A binder at this site has to cover exposed hydrophobic side chains on strands and loops while also accommodating the charged residues and backbone groups among them. The target is the FR-type FAD-binding domain of the uncharacterized Schizosaccharomyces pombe protein C17H9.12c, and the binder is a 121-residue nanobody.

Target sequence: EIYAPFTVNKITELTSDASLFSLVPQSPSEHLTTLEPIAKVTIRDPSMQVQRPYTPLYLDANELKFFIRKYEEGPVSSYIHSKKEGDTIELRGPFKTTKLD

Starting nanobody: EVQLVESGGRLVRTGGSLRLSCAASGDISDVMLMGWFRQAPGKEREVVAEILLKLGETWHADFVKGRFTISRDNAKNTVYLQMNSLKPEDTAVYYCAAVELGRDNDLDYHWGQGTQVTVSS

Modelled complex:
């Protein structure tokens, strides 16, 4: 399992605390060909020892999209929300979850 | 609490048109996206089209581009799938889905019961 760099292609504000992040890989990656409905990817702050799983949307062929609400107590969600279009975010996965509720 | 009711599926001829409707009710304040999926016998469920509720931005699968259009009626919390130039390959149960963003940034999918579309030659 290796973290791969993705570029923040587009950020769309949906609410005051939730945005849609569109990420594209910086090099060709198997991550974009996996469209499993229960799959998750892990996002990290590379300067920290923190990481969180997030579920991507069903995607077109070139982008992973994530709805992410910012939590003041959530270091990874805050890290993601500190980014601007063109910035790098590292992802790894996908991996299956044990349940889908 | 999100509830989805689909309607509009029926038998149509090849080349025909059909509009599916999906009415959403309940607490939809955290529903970020709605979409249409389909499942033909013996196949996996696949995404057909999606729409972001706040901005109206849409996506369509390549196999339906130019033929199907997702849209919404903001006043009624209803999304539509306009299906034109129907082919026998489009025969499937069509499901409406709503994607709710949960408190932990998990996605909760809500599904309707499905509506059958059958395209005959």
């Amino acid at each position: 399992e290796i973290y791969a760099p993705f570029t923040v292609n587009k950020i769309t504000e949906l609410t005051s605390d939730a945005s849609l992040f569109s990420l594209v890989p910086q090099s060709p990656s198997e991550h974009l060909t996996t469209l499993e409905p229960i799959a998750k990817v892990t996002i990290r702050d590379p300067s920290m020892q923190v990481q969180r799983p997030y579920t991507p949307l069903y995607l077109d062929a070139n982008e992973l999209k994530f709805f992410i609400r910012k939590y003041e107590e959530g270091p990874v969600s805050s890290y993601i929300h500190s980014k601007k279009e063109g910035d790098t975010i590292e992802l790894r996965g996908p991996f299956k979850t044990t349940k889908l509720d | 609490e999100v509830q989805l009711v689909e309607s509009g599926g029926r038998l149509v001829r090849t080349g025909g048109s059909l509009r599916l409707s999906c009415a959403a009710s309940g607490d939809i304040s955290d529903v970020m996206l709605m979409g249409w999926f389909r499942q033909a016998p013996g196949k996996e469920r696949e995404v057909v089209a999606e729409i972001l509720l706040k901005l109206g931005e849409t996506w369509h699968a390549d196999f339906v581009k130019g033929r199907f259009t997702i849209s919404r009626d903001n006043a009624k919390n209803t999304v539509y799938l306009q299906m034109n130039s129907l082919k026998p390959e489009d025969t499937a149960v069509y499901y409406c889905a709503a994607v709710e963003l949960g408190r932990d940034n998990d996605l909760d999918y809500h599904w309707g019961q499905g509506t059958q579309v059958t395209v005959s030659s």

All structures and outcomes here come from comparing computed models of the interface, not from measurement. Numbering runs sequentially along each chain and follows no antibody scheme.

At the start, binder M32, L33, L52, L101 and L107 surround target F67, while binder L55 rests on target T12 and L14. Binder D30 and D106 form salt bridges with target R69 and K40, respectively. In CDR3, N105 lies against target Y54, I68 and R69 and hydrogen-bonds to the R69 backbone.

The first variant combines D30N, which removes the charge paired with target R69, and L107F, which enlarges a CDR3 side chain touching target T55 and F67. The pair is predicted to impair binding, so the starting sequence remains the working design. The nanobody cannot be placed reliably on the target, which leaves no contacts to interpret.

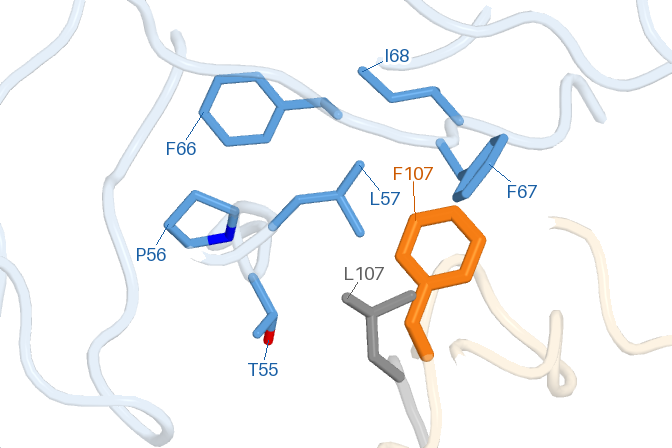
L107F is shown near target T55, L57 and F67, with the old side chain gray, the new one orange and target residues blue. Throughout, dashed lines are the polar contacts of just the one model drawn; the description keeps to bonds found in a majority of the models.

Y109E puts an acid in place of a CDR3 tyrosine that grazes target Y58. Predicted binding is about the same, and the tyrosine stays. The glutamate finds no lasting partner, which suggests that the original contact contributes little.

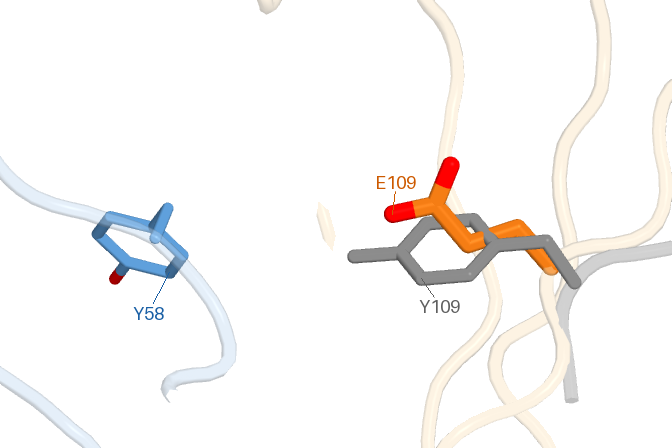
Y109E is shown beside target Y58.

L52T shortens a CDR2 leucine lying on target L20 and F67, while D106L removes the salt bridge to target K40. Together they leave predicted binding essentially unchanged, and neither is kept. Binder T52 hardly reaches target F67, but L106 settles against target P53 and Y54. The binder backbone gains a hydrogen bond from L107 to target T55 and loses one from D104 to target Y71, so gains and losses may cancel.

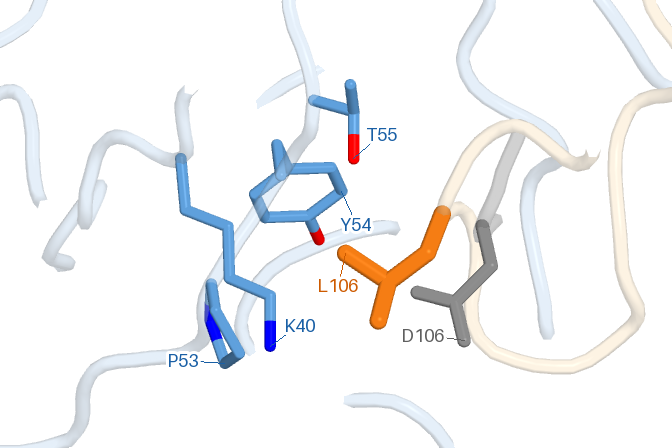
D106L is shown with target K40, P53, Y54 and T55.

K54A and R103G remove two basic side chains, the first skimming target L14 and T15 from CDR2, the second skimming target Y71 from CDR3. No real change in binding is predicted, and both are set aside. Binder A54 and L52 take over contact with target L14 from L55, while binder G102 loses its backbone bond to target R69. Neither positive charge appears essential.

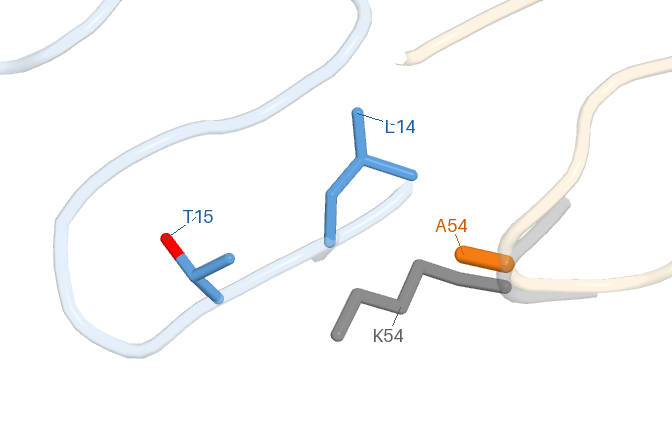
K54A is shown next to target L14 and T15.

E50K reverses the charge of a CDR2 residue with no consistent target partner. The variant is predicted to bind about as well as the working design, which stands. In a shifted pose, K50 brushes target Y58 and L59, binder E57 pairs with target K65, and binder L33 leaves target F67. Neither charge seems to have an advantage at position 50.

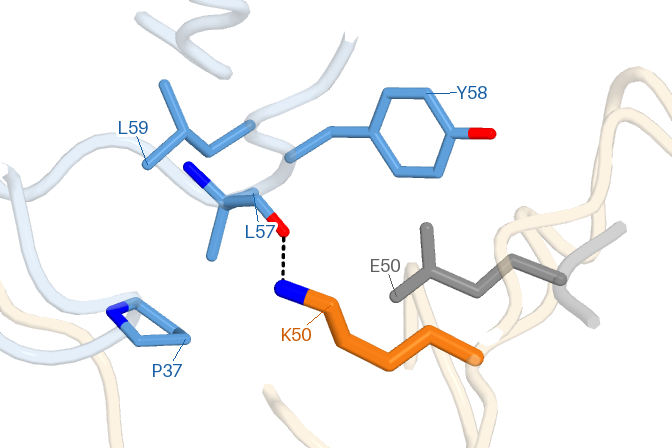
E50K is shown among target P37, L57, Y58 and L59.

E57A trims a CDR2 glutamate just within reach of target K10. The predicted effect is neutral, and the replacement is dropped. The alanine makes no stable contact, while binder W59 gains a hydrogen bond to target D60. The acid is probably doing little in this background.

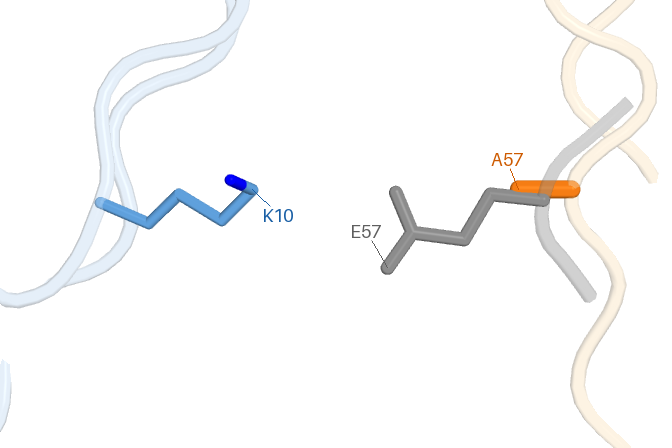
E57A is shown with target K10.

D30E lengthens the CDR1 acid paired with target R69, and K54N replaces the lysine at the edge of target L14 and T15. Modelled binding holds level, so the working design is retained. The salt bridge fades to a light touch, and binder G102 loses its bond to target R69. Binder L52 replaces L55 on target L14, and binder V47 and W59 reach target Y58 and L20, which may compensate.

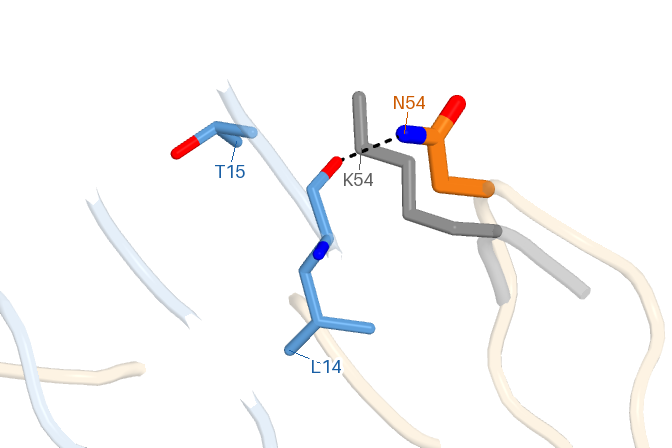
K54N is shown alongside target L14 and T15.

L107F now comes alone, replacing the leucine on target T55 and F67. It is predicted to impair binding and is rejected. The ring keeps both contacts and adds target L57, but the pose moves and binder L33 comes off target F67. The extra bulk probably disturbs the cluster, and it may also account for some of the loss seen together with D30N.

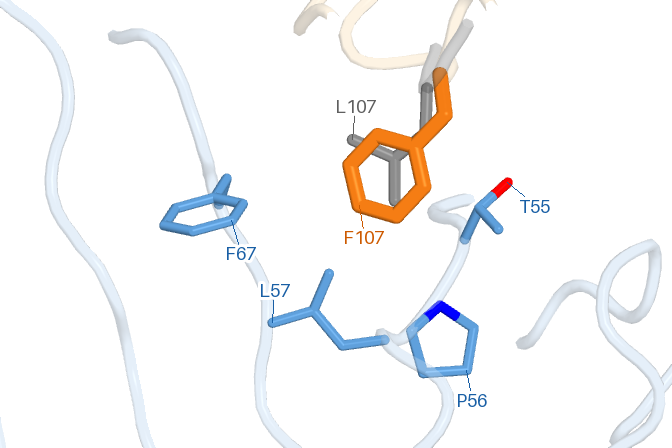
L107F is shown with target T55, P56, L57 and F67.

L101Q introduces an amide where a CDR3 leucine lies across target F67 and R69. Weaker binding is predicted, so the leucine remains. Of those two contacts the glutamine keeps only F67, and binder G102 loses its backbone bond to target R69. Framework F37 and V47 pick up target P37 and Y58, apparently too little to offset a polar group in the hydrophobic center.

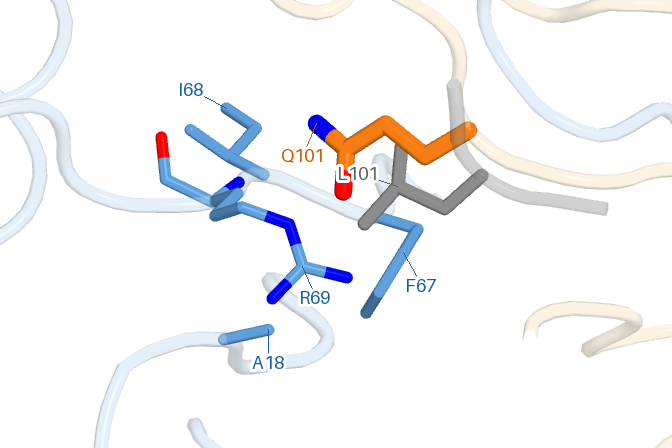
L101Q is shown near target A18, F67, I68 and R69.

D104W and N105M alter neighboring CDR3 residues. The aspartate makes backbone hydrogen bonds with target R52 and Y71, and the asparagine lies on target Y54, I68 and R69 while bonding to the R69 backbone. The variant is predicted to impair binding and is discarded. W104 leans on target Y71 and M105 on target R52 and Y54, but those hydrogen bonds are gone. Nonpolar contact seems a poor substitute, though the two replacements cannot be judged separately.

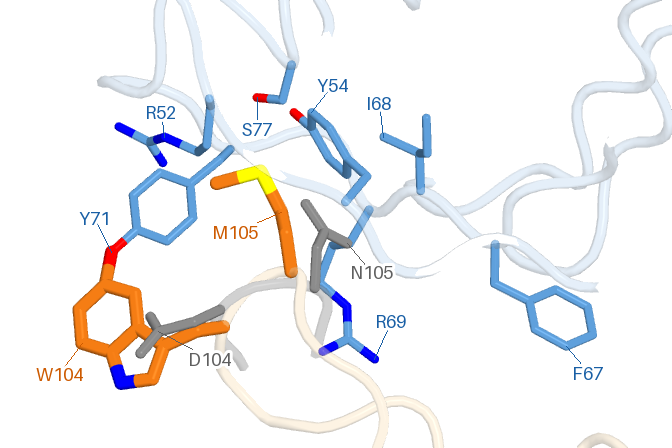
D104W and N105M are shown with target R52, Y54, I68, R69 and Y71.

K54L and L55T change the lysine bordering target L14 and T15 and the leucine resting on target T12 and L14. Binding is expected to stay much the same, and neither is adopted. Binder L54 now covers target L14, while binder T55 keeps only faint contact. Moving the leucine one place along CDR2 looks like an even trade.

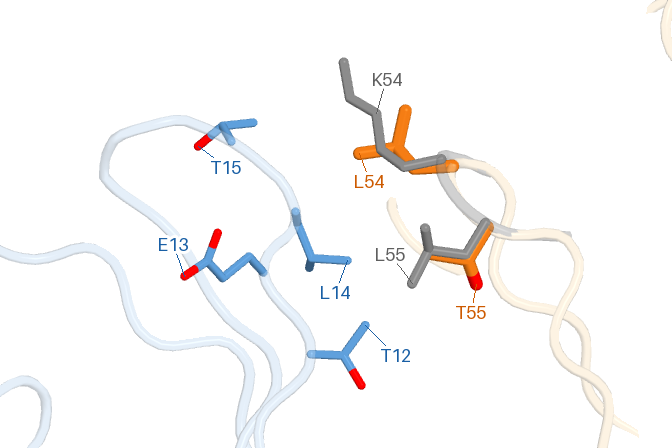
K54L and L55T are shown along target T12, E13, L14 and T15.

E50M replaces the unpartnered CDR2 glutamate, and Y109W enlarges the ring that grazes target Y58. This combination is predicted to improve binding and becomes the working design. M50 meets target L59 and W109 meets target L57, although binder L55 slips off target L14. Covering more exposed leucine surface is the likely benefit, but the share due to each replacement is unknown.

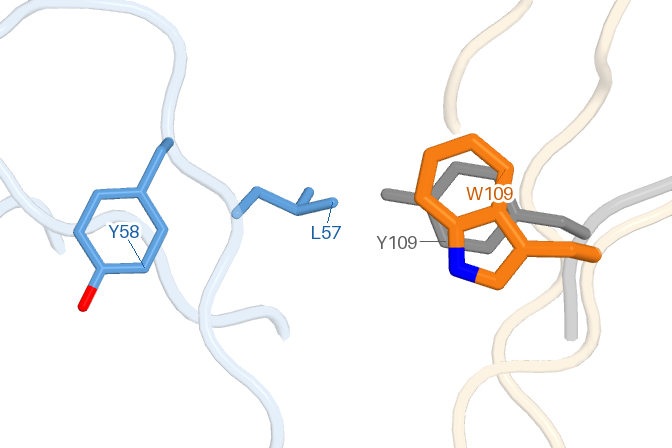
Y109W is shown beside target L57 and Y58.

D104N neutralizes an aspartate that, in the new working design, only brushes target Y71. The prediction shows no appreciable change in binding, and D104 is retained. The asparagine makes a backbone hydrogen bond with target Y71, while binder L55 loses target T12. The charge at 104 seems to matter little.

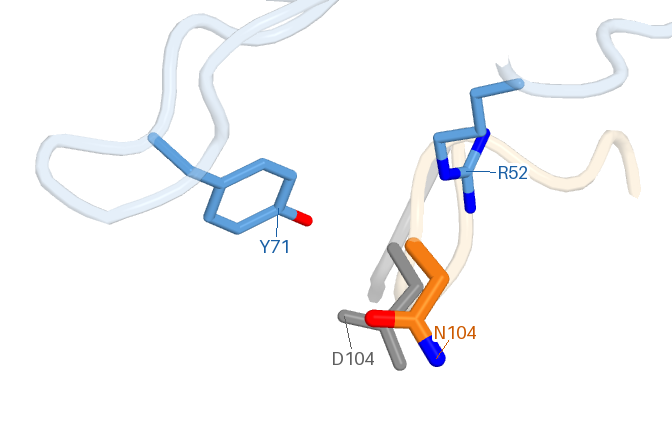
D104N is shown with target R52 and Y71.

M32L puts a branched side chain in place of the CDR1 methionine on target F67. The replacement is predicted to impair binding and is not kept. Leucine still touches F67, so the contacts do not explain the loss.

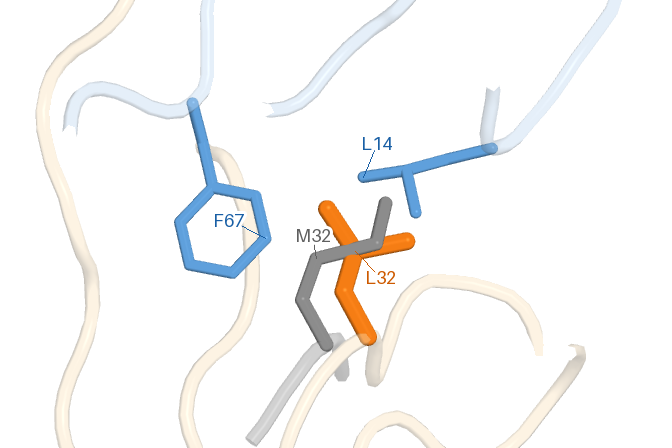
M32L is shown near target L14 and F67.

M32I changes the same methionine on target F67, while M50E returns the residue touching target L59 to glutamate. Predicted binding is severely impaired, and both methionines stay. I32 still reaches target F67, but E50 only skims target Y58 and K65. The pose shifts and binder D30 loses its salt bridge to target R69, while new contacts form with target L14, L57 and Y58. Branching at 32 and a charge beside hydrophobic surface could both contribute.

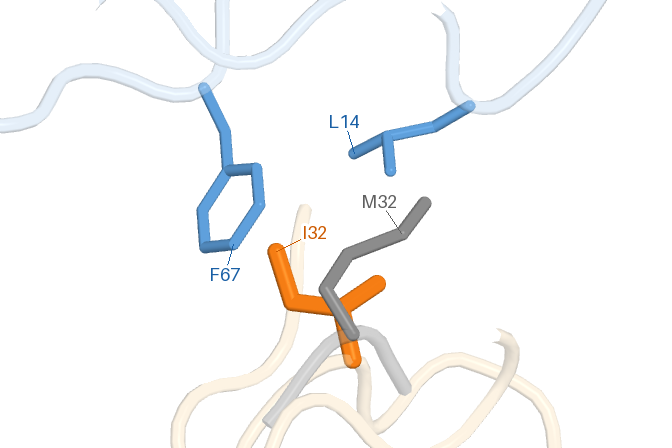
M32I is shown with target L14 and F67.

M32W brings a large aromatic side chain to that contact with target F67. It is predicted to impair binding, leaving the working design as it is. The tryptophan spans target L14, T15 and F67, and binder E44 gains a salt bridge to target K99, so lost contact is not the explanation. A flexible, unbranched methionine may simply fit this space better than the alternatives tried.

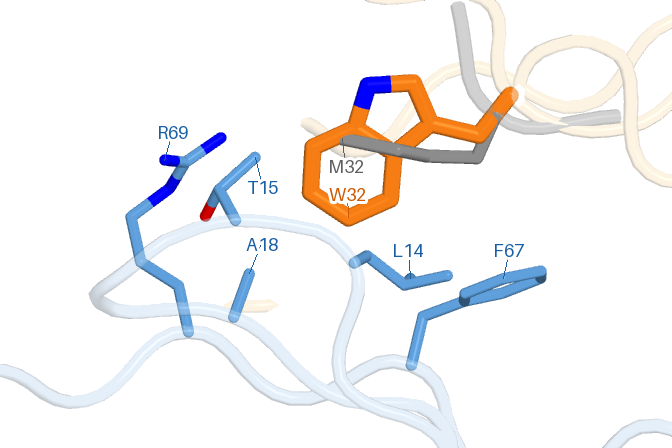
M32W is shown among target L14, T15, A18, F67 and R69.

G102R adds a long basic side chain to a CDR3 glycine in light contact with target R69 and Y71. Binding is predicted to improve, and the arginine joins the working design. R102 itself only grazes target R69, but its neighbors gain hydrogen bonds: backbone bonds from L101 to target R69 and from R103 to target Y71, and another from D106 to target T55. Binder L55 loses its hold on target T12. Replacing glycine may steady the loop in a shape suited to these bonds.

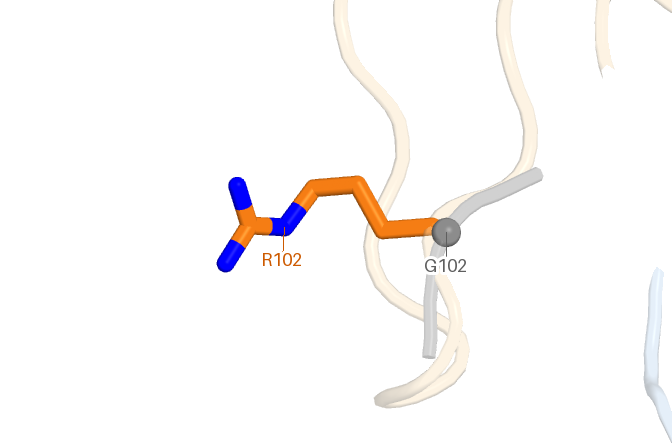
G102R is shown with no target residue near enough to be drawn.

L55I moves the branch point of a CDR2 leucine that by now only skirts target T12 and E13. The replacement is predicted to improve binding and is carried forward. I55 sits against target L14, and binder M32, L52 and K54 gain contact with target L14, L20 and T15, respectively. Branching closer to the backbone may help seat CDR2 and its neighbors.

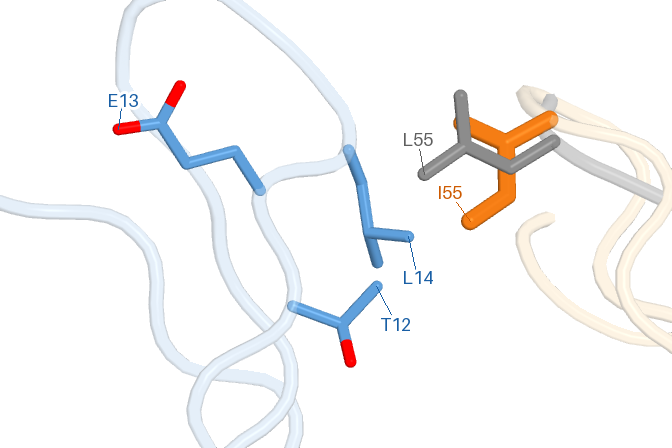
L55I is shown beside target T12, E13 and L14.

The best design overall carries E50M, L55I, G102R and Y109W. It is predicted to bind far better than the starting nanobody, and its interface is modelled with confidence.

Final nanobody: EVQLVESGGRLVRTGGSLRLSCAASGDISDVMLMGWFRQAPGKEREVVAMILLKIGETWHADFVKGRFTISRDNAKNTVYLQMNSLKPEDTAVYYCAAVELRRDNDLDWHWGQGTQVTVSS

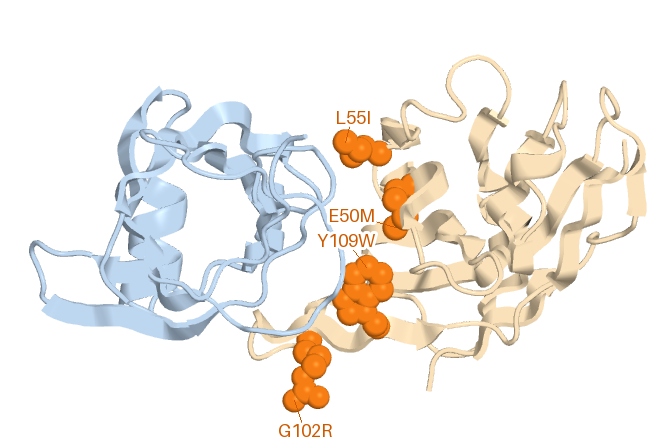
The final complex is shown with the target pale blue, the binder pale orange and the side chains from E50M, L55I, G102R and Y109W as orange spheres.

The predictions favor a closely fitted, nonaromatic hydrophobic cluster around target F67, built from binder M32, L33, L52, L101 and L107. Methionine at 32 and leucine at 101 and 107 outperform the alternatives tried. On one flank, isoleucine at binder position 55 suits target L14. On the other, the favored pair is binder M50 and W109: in the final model both touch target L35, and the tryptophan also covers target P37 and L57.

Along the polar edge, the models favor a CDR3 that makes backbone hydrogen bonds with target R52, R69 and Y71, with arginine at 102, aspartate or asparagine at 104, and asparagine at 105. Binder D30, E57 and D106 pair with target R69, K10 and K40, though each can be replaced without predicted cost in at least one variant. The changes to avoid, on these predictions, are branching or bulk at 32, a polar amide at 101, an aromatic ring at 107, large nonpolar residues at 104 and 105 together, and especially isoleucine at 32 combined with glutamate at 50.